The target is heat shock protein Hsp15.

Target sequence: MADGESPDRQRLDKWLWFARFARTRTLAQELITTGKVRINRERTKSSSHLVRAGDVITVAIGREVRVVRITGFAERRGGAPEARRLYDDLARPSGPESEVESDDGEA

Starting binder: MSRKELVKEAFELMYKILDKGKLDEKEFERLEELIEEIEKKSKNEEEKILAYALAGISDFLLGYPKDGSYDKKFLRELIEKYEKKAQ

Co-folded model of the target and the binder:
Amino acid sequence: MADGESPDRQRLDKWLWFARFARTRTLAQELITTGKVRINRERTKSSSHLVRAGDVITVAIGREVRVVRITGFAERRGGAPEARRLYDDLARPSGPESEVESDDGEA
Amino acid sequence: MSRKELVKEAFELMYKILDKGKLDEKEFERLEELIEEIEKKSKNEEEKILAYALAGISDFLLGYPKDGSYDKKFLRELIEKYEKKAQ
Repeated sequence: MADGESPDRQRLDKWLWFARFARTRTLAQELITTGKVRINRERTKSSSHLVRAGDVITVAIGREVRVVRITGFAERRGGAPEARRLYDDLARPSGPESEVESDDGEA
Repeated sequence: MSRKELVKEAFELMYKILDKGKLDEKEFERLEELIEEIEKKSKNEEEKILAYALAGISDFLLGYPKDGSYDKKFLRELIEKYEKKAQ
């Protein structure tokens, strides 16, 4: 409520966390504040920036660059299958999927 | 310049920045201009994805001198990976 969130808009830090680009919300915030995340090519340092379906997120994380298009939002951090439904992976599938928390992200 | 020429120049500049190991304001501004122009000349999703990836790589390069968080070998391998994809 206070964040301006709605069913079709969500904070960037929550979205990265729910989509499993970061293991914790604090790590998602760290990626953003250190300049590792762009929304539609525009770098942002605001963790509270609201993202929408169709936005393209560029994330420089670990040892790879991820380019994904937002397709949905979650209300909680679910399992890997649920996280994969939140975006289309626009980069090559073999690279980006192997770096996602698919097998050990539940712990 | 054609999109192909812009892409070639962007990679050459990325290697130059990486090898120098220091920020040069003019080179950074040029790199961002090149990436913007590459995106404008992109006609399909694959071409647009490359422009977005180059922007992500530039974010690593910008953080490199300040953060000390990335090693030069890793960044070179990442740049080479995307250069191969862009061929």

Every structure and every verdict on binding here is computed rather than measured.

Suppose the first trial puts E32Y into the starting binder, our initial baseline. Would that be an upgrade for binding? No, it is predicted to be a large downgrade. On binder helix 2, E32 forms salt bridges with the target's R38, R41 and R43, and with tyrosine there the binder has no reliable placement. This arginine cluster probably needs the negative charge that the mutation removes.

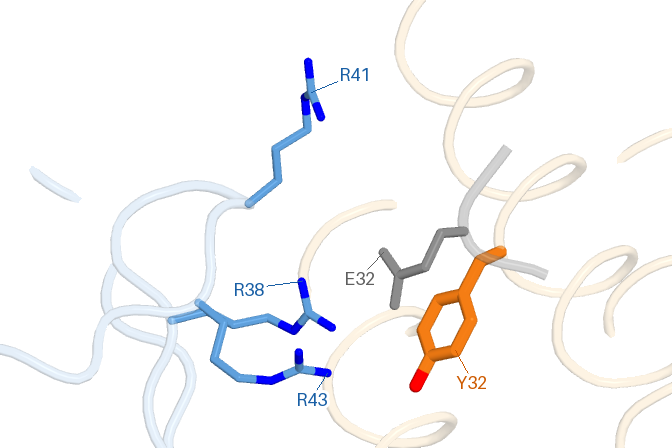
E32Y is shown with the old side chain in gray, the new one in orange, and target residues R38, R41 and R43 in blue. Throughout, dashed lines are the polar contacts of just the one model drawn; the discussion ignores those that don't recur across predictions.

What does L78D, on binder helix 4, do to the interaction? It greatly loosens it in the prediction. The leucine rests against the target's E64, while the aspartate variant yields no trustworthy complex. Losing a hydrophobic side chain may be the cause, perhaps aggravated by placing one acid beside another.

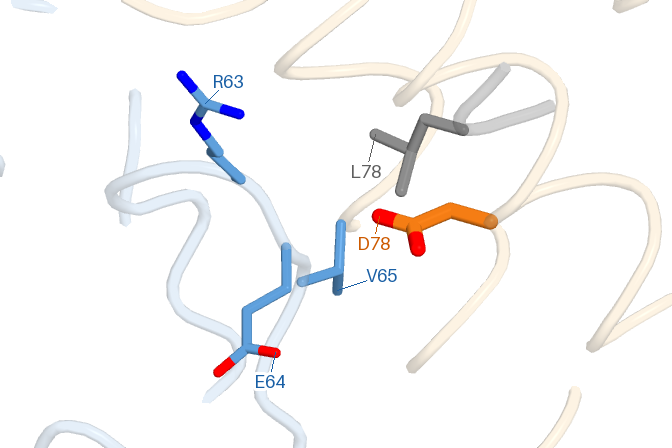
L78D is shown with target residues R63, E64 and V65.

Is K85Q bad news for binding? No, the computed news is neutral, and the baseline stays. K85, on binder helix 4, only grazes the target's R92. Glutamine instead lies against the target's P93 and hydrogen-bonds to its backbone, so a new contact need not bring a gain.

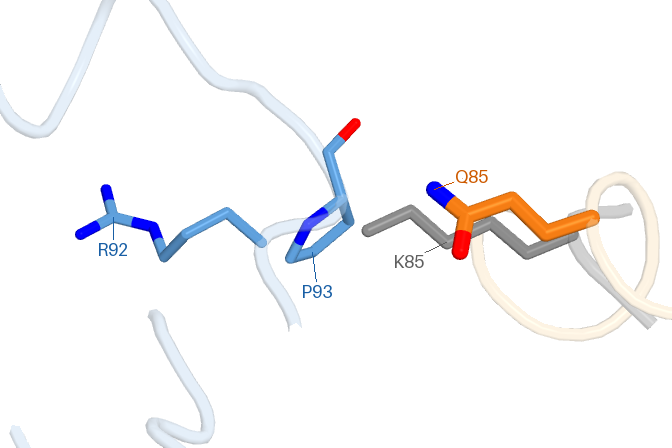
K85Q is shown with target residues R92 and P93.

Up, down or flat: where does G56V send predicted binding? Far down. G56, on binder helix 3, brushes the target's T58, A60 and V65, and the valine variant cannot be placed with confidence. Glycine lets a helix approach a surface closely, and a branched side chain probably does not fit the gap.

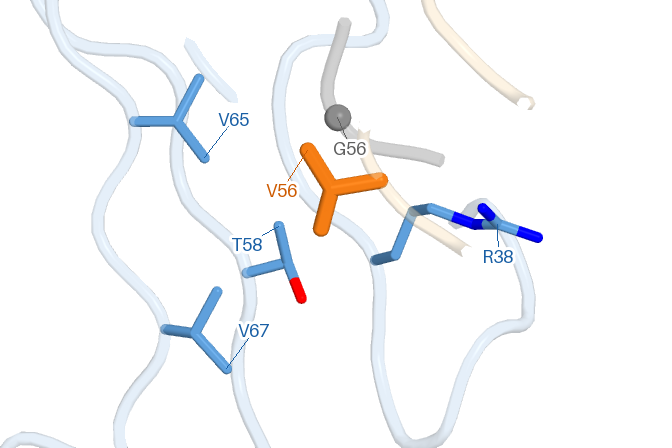
G56V is shown with target residues R38, T58, V65 and V67.

Does K85N raise binding? It doesn't; predicted binding is flat. Asparagine gives up the lysine's faint touch on the target's R92 and finds no lasting partner. Together with the glutamine trial, this suggests that binder position 85 contributes little.

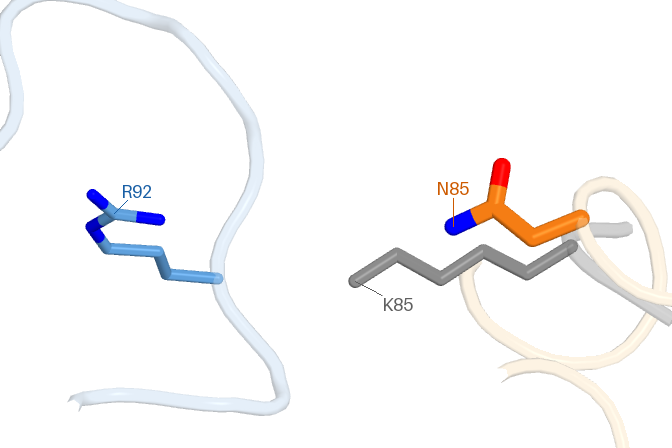
K85N is shown with target residue R92.

Would swapping in L78K be an upgrade? No, the prediction is a steep downgrade. Lysine might seem a natural partner for the target's E64, which the leucine lies against, yet no dependable bound arrangement emerges. Since both charges fare badly, leucine's hydrophobic character looks more important than charge pairing.

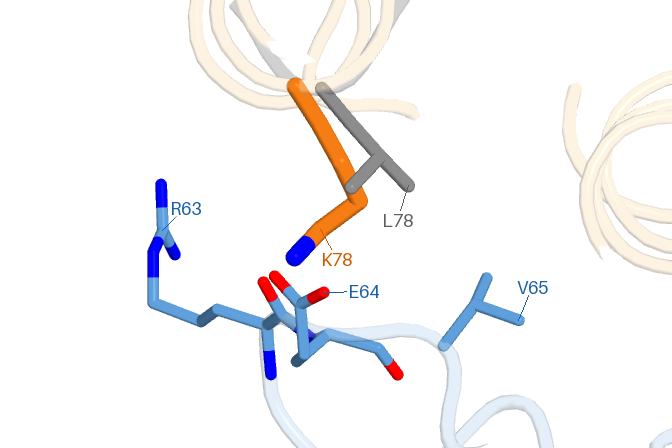
The L78K variant is laid onto the earlier design's pose, with target residues R63, E64 and V65.

How does I49M, on binder helix 3, change the interaction? It loosens the modelled interaction. Isoleucine and methionine both sit against the target's L90, so the contacts do not explain the loss. The stiffer, branched isoleucine may simply fit better.

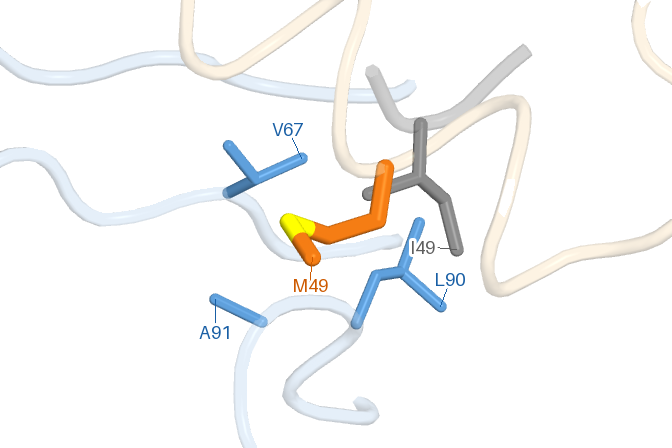
I49M is shown with target residues V67, L90 and A91.

Does S58K spell trouble for binding? Yes, predicted binding suffers. S58, on binder helix 3, hydrogen-bonds to the target's R38, whereas lysine brings a positive charge close to that arginine. The binder's E32 also loses its salt bridge to the target's R43, so the repulsion may unsettle neighbouring pairs too.

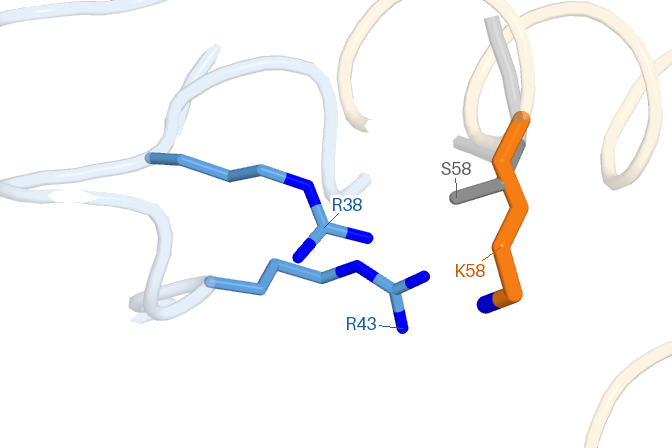
S58K is shown with target residues R38 and R43.

Is binding up, down or flat with D67Q? Flat, as computed. Neither residue at this binder loop position holds a steady contact with the target. Elsewhere, binder K85 gains a hydrogen bond to the backbone of target A91, while binder Y82 loses its bond to the backbone of target V65, changes that may offset each other.

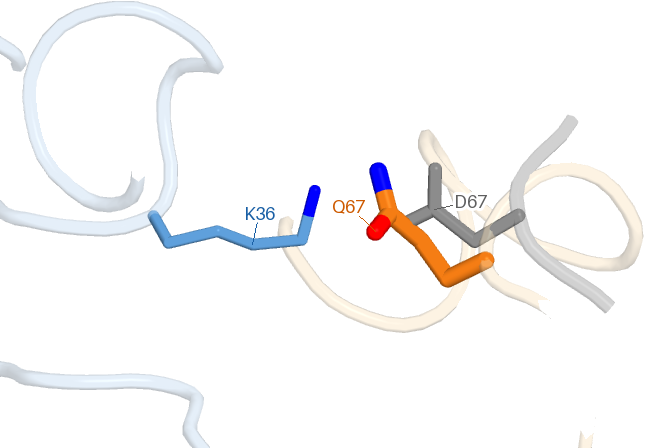
D67Q is shown with target residue K36, the old binder laid onto the new pose.

Does A51Q strengthen binding? It doesn't; it sharply lowers predicted binding. A51, on binder helix 3, has no lasting target contact, yet glutamine leaves the complex uncertain. The contacts offer no explanation, though a larger polar side chain could disturb the binder's own packing or crowd its approach.

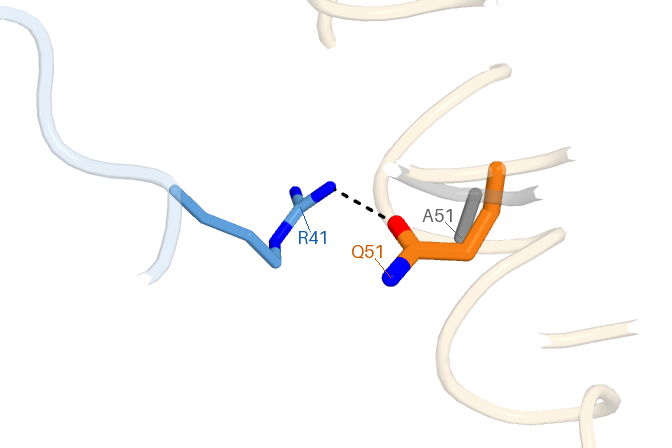
A51Q is shown with target residue R41.

Suppose the mutation is L78A. Is that an upgrade? No, it is a large predicted downgrade. Trimming the leucine that meets the target's E64 leaves the binder without a convincing placement. Alanine adds no charge, so the loss of nonpolar bulk appears sufficient to do the damage.

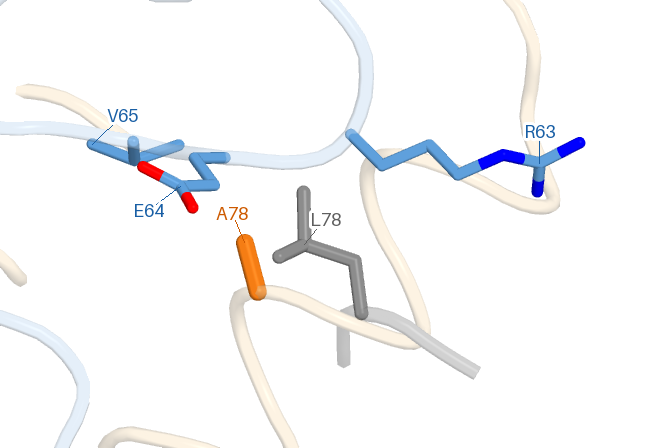
L78A is shown with target residues R63, E64 and V65.

What happens to the interaction with A55W? It is predicted to loosen. A55, on binder helix 3, nestles against the target's R38, and the tryptophan variant has no well-defined binding mode. There is probably too little room for so large a ring.

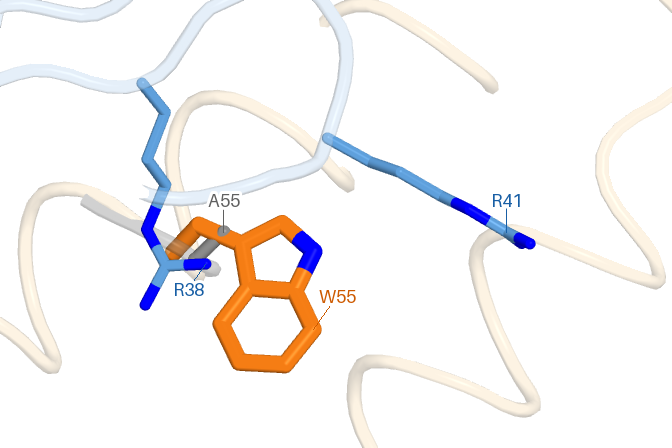
A55W is shown with target residues R38 and R41.

Is L78G bad news? Yes, computed binding suffers badly. Glycine removes the side chain that leaned on the target's E64, and again no reliable complex results. All the substitutions here point to a need for leucine's hydrophobic bulk, whether to meet the target or to hold binder helix 4 in place.

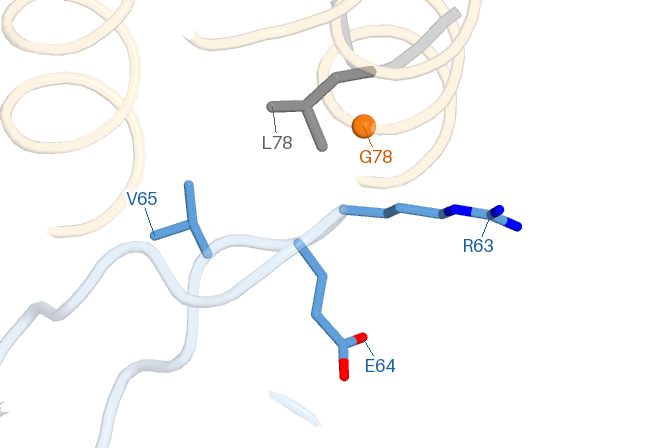
L78G is shown with target residues R63, E64 and V65.

Does F74M move binding up, move it down or leave it flat? Up, in the prediction, and this variant becomes the baseline. On binder helix 4, both phenylalanine and methionine lie against the target's R63, so the contacts alone do not account for the gain. A flexible methionine may follow the arginine's long side chain better than a rigid ring does.

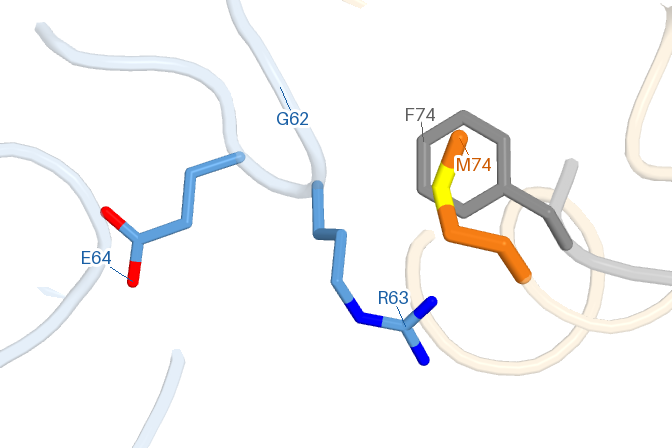
F74M is shown with target residues G62, R63 and E64.

Does adding E39W raise binding? It does, by a large predicted margin, and it joins F74M in the baseline. E39, on binder helix 2, both touches the target's R41 and forms a salt bridge with it. Tryptophan keeps the packing, while binder E36 takes over the salt bridge and binder D67 gains one with target K36. A broad aromatic face suits arginine's flat, charged end, so the benefit plausibly comes from that pairing together with the new bridges.

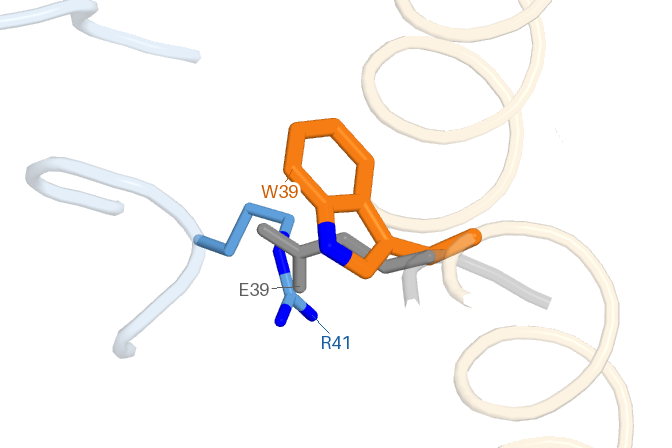
E39W is shown with target residue R41.

Would F60M be an upgrade on this baseline? No, it is predicted to be more of a wash, and it is not kept. F60, on binder helix 3, covers the target's A60, I61, E64 and V65, and methionine retains all but I61. The target's R38 also loses its hydrogen bond from binder S58 and its packing with binder D59, apparently at little cost.

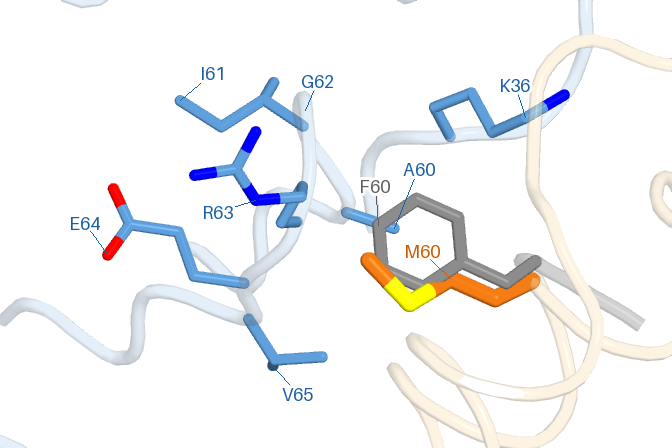
F60M is shown with target residues K36, A60, I61, G62, R63, E64 and V65.

What does A55G do to the interaction? It tightens the modelled interaction and is carried into the baseline. Where alanine pressed against the target's R38, the binder backbone at G55 now hydrogen-bonds to that arginine, although binder S58 loses its own bond to it. Removing the methyl group probably lets the arginine reach the backbone, which fits the poor showing of tryptophan here.

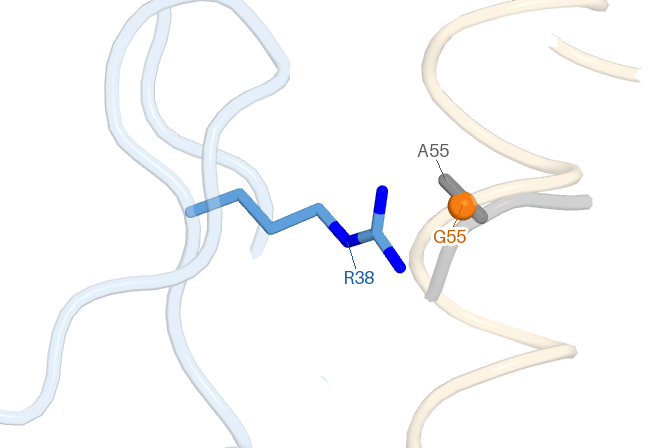
A55G is shown with target residue R38.

Is E45D bad news for binding? No, the prediction is neutral, and the baseline keeps glutamate. E45, on binder helix 3, forms a salt bridge with the target's R69, which the shorter aspartate does not maintain. Meanwhile binder D59 picks up a contact with target G35, so the bridge may be either minor or compensated for.

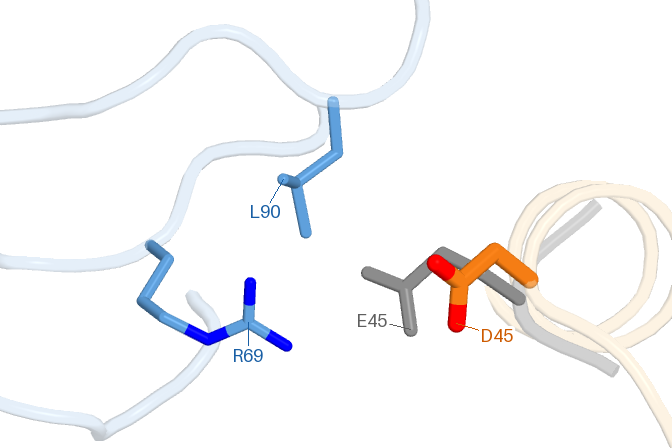
E45D is shown with target residues R69 and L90.

Up, down or flat: how does D59W affect binding? Far down in the prediction, so it is discarded. D59, on binder helix 3, rests on the target's R38 and forms salt bridges with it and R43. Tryptophan touches both arginines but cannot balance their charge. Binder F60 also loses contact with target I61, and binder D67 its bridge to target K36. Unlike binder position 39, where a neighbouring acid takes over, this site seems to need its own negative charge.

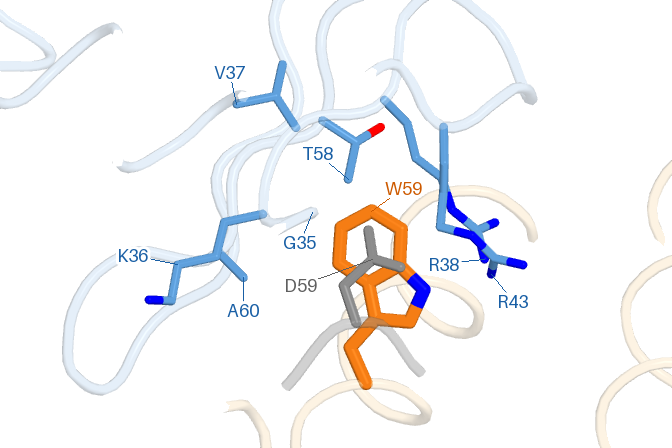
D59W is shown with target residues including K36, R38 and R43.

The best design overall carries E39W, A55G and F74M. It is predicted to bind far better than the starting binder, and its modelled interface is confident.

Final binder: MSRKELVKEAFELMYKILDKGKLDEKEFERLEELIEEIWKKSKNEEEKILAYALGGISDFLLGYPKDGSYDKKMLRELIEKYEKKAQ

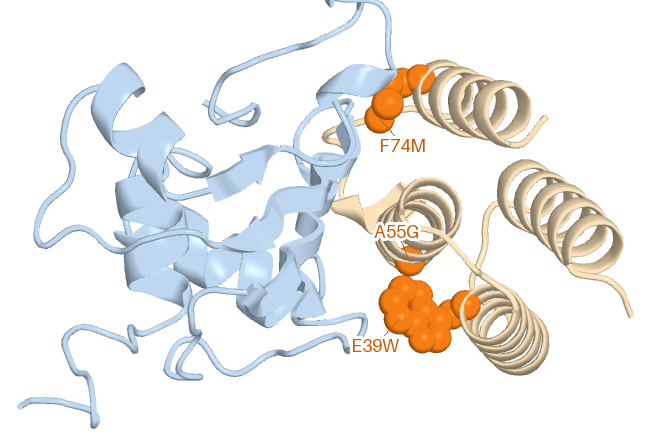
The whole final complex is shown with the target in pale blue, the binder in pale orange, and the side chains that differ from the start as orange spheres.

The predictions favor a binder that meets the target's R38, R41 and R43 with both negative charge and close packing. On the binder, that means acids at 32 and 59, and tryptophan at 39 with E36 nearby to supply a salt bridge. They also favor very small residues along binder helix 3: alanine at 51 and glycine at 55 and 56.

Around this centre, the favored binder side chains are hydrophobic: isoleucine at 49 against target L90, phenylalanine or methionine at 60 against target A60 and V65, and methionine at 74 against target R63. Leucine is strongly preferred at binder position 78, although it is not among the final design's direct contacts and may act as a support. Binder Y52 lies against target R41, V56 and V67, and binder K81 pairs with target E64, but no trial tests either. Binder position 85 tolerates change, and 45 tolerates a shorter acid.

The predictions argue against replacing the binder's acids at 32 or 59 with aromatic rings, bringing a positive charge next to the target's R38, adding bulk at binder positions 51, 55 or 56, and making binder position 78 small or charged.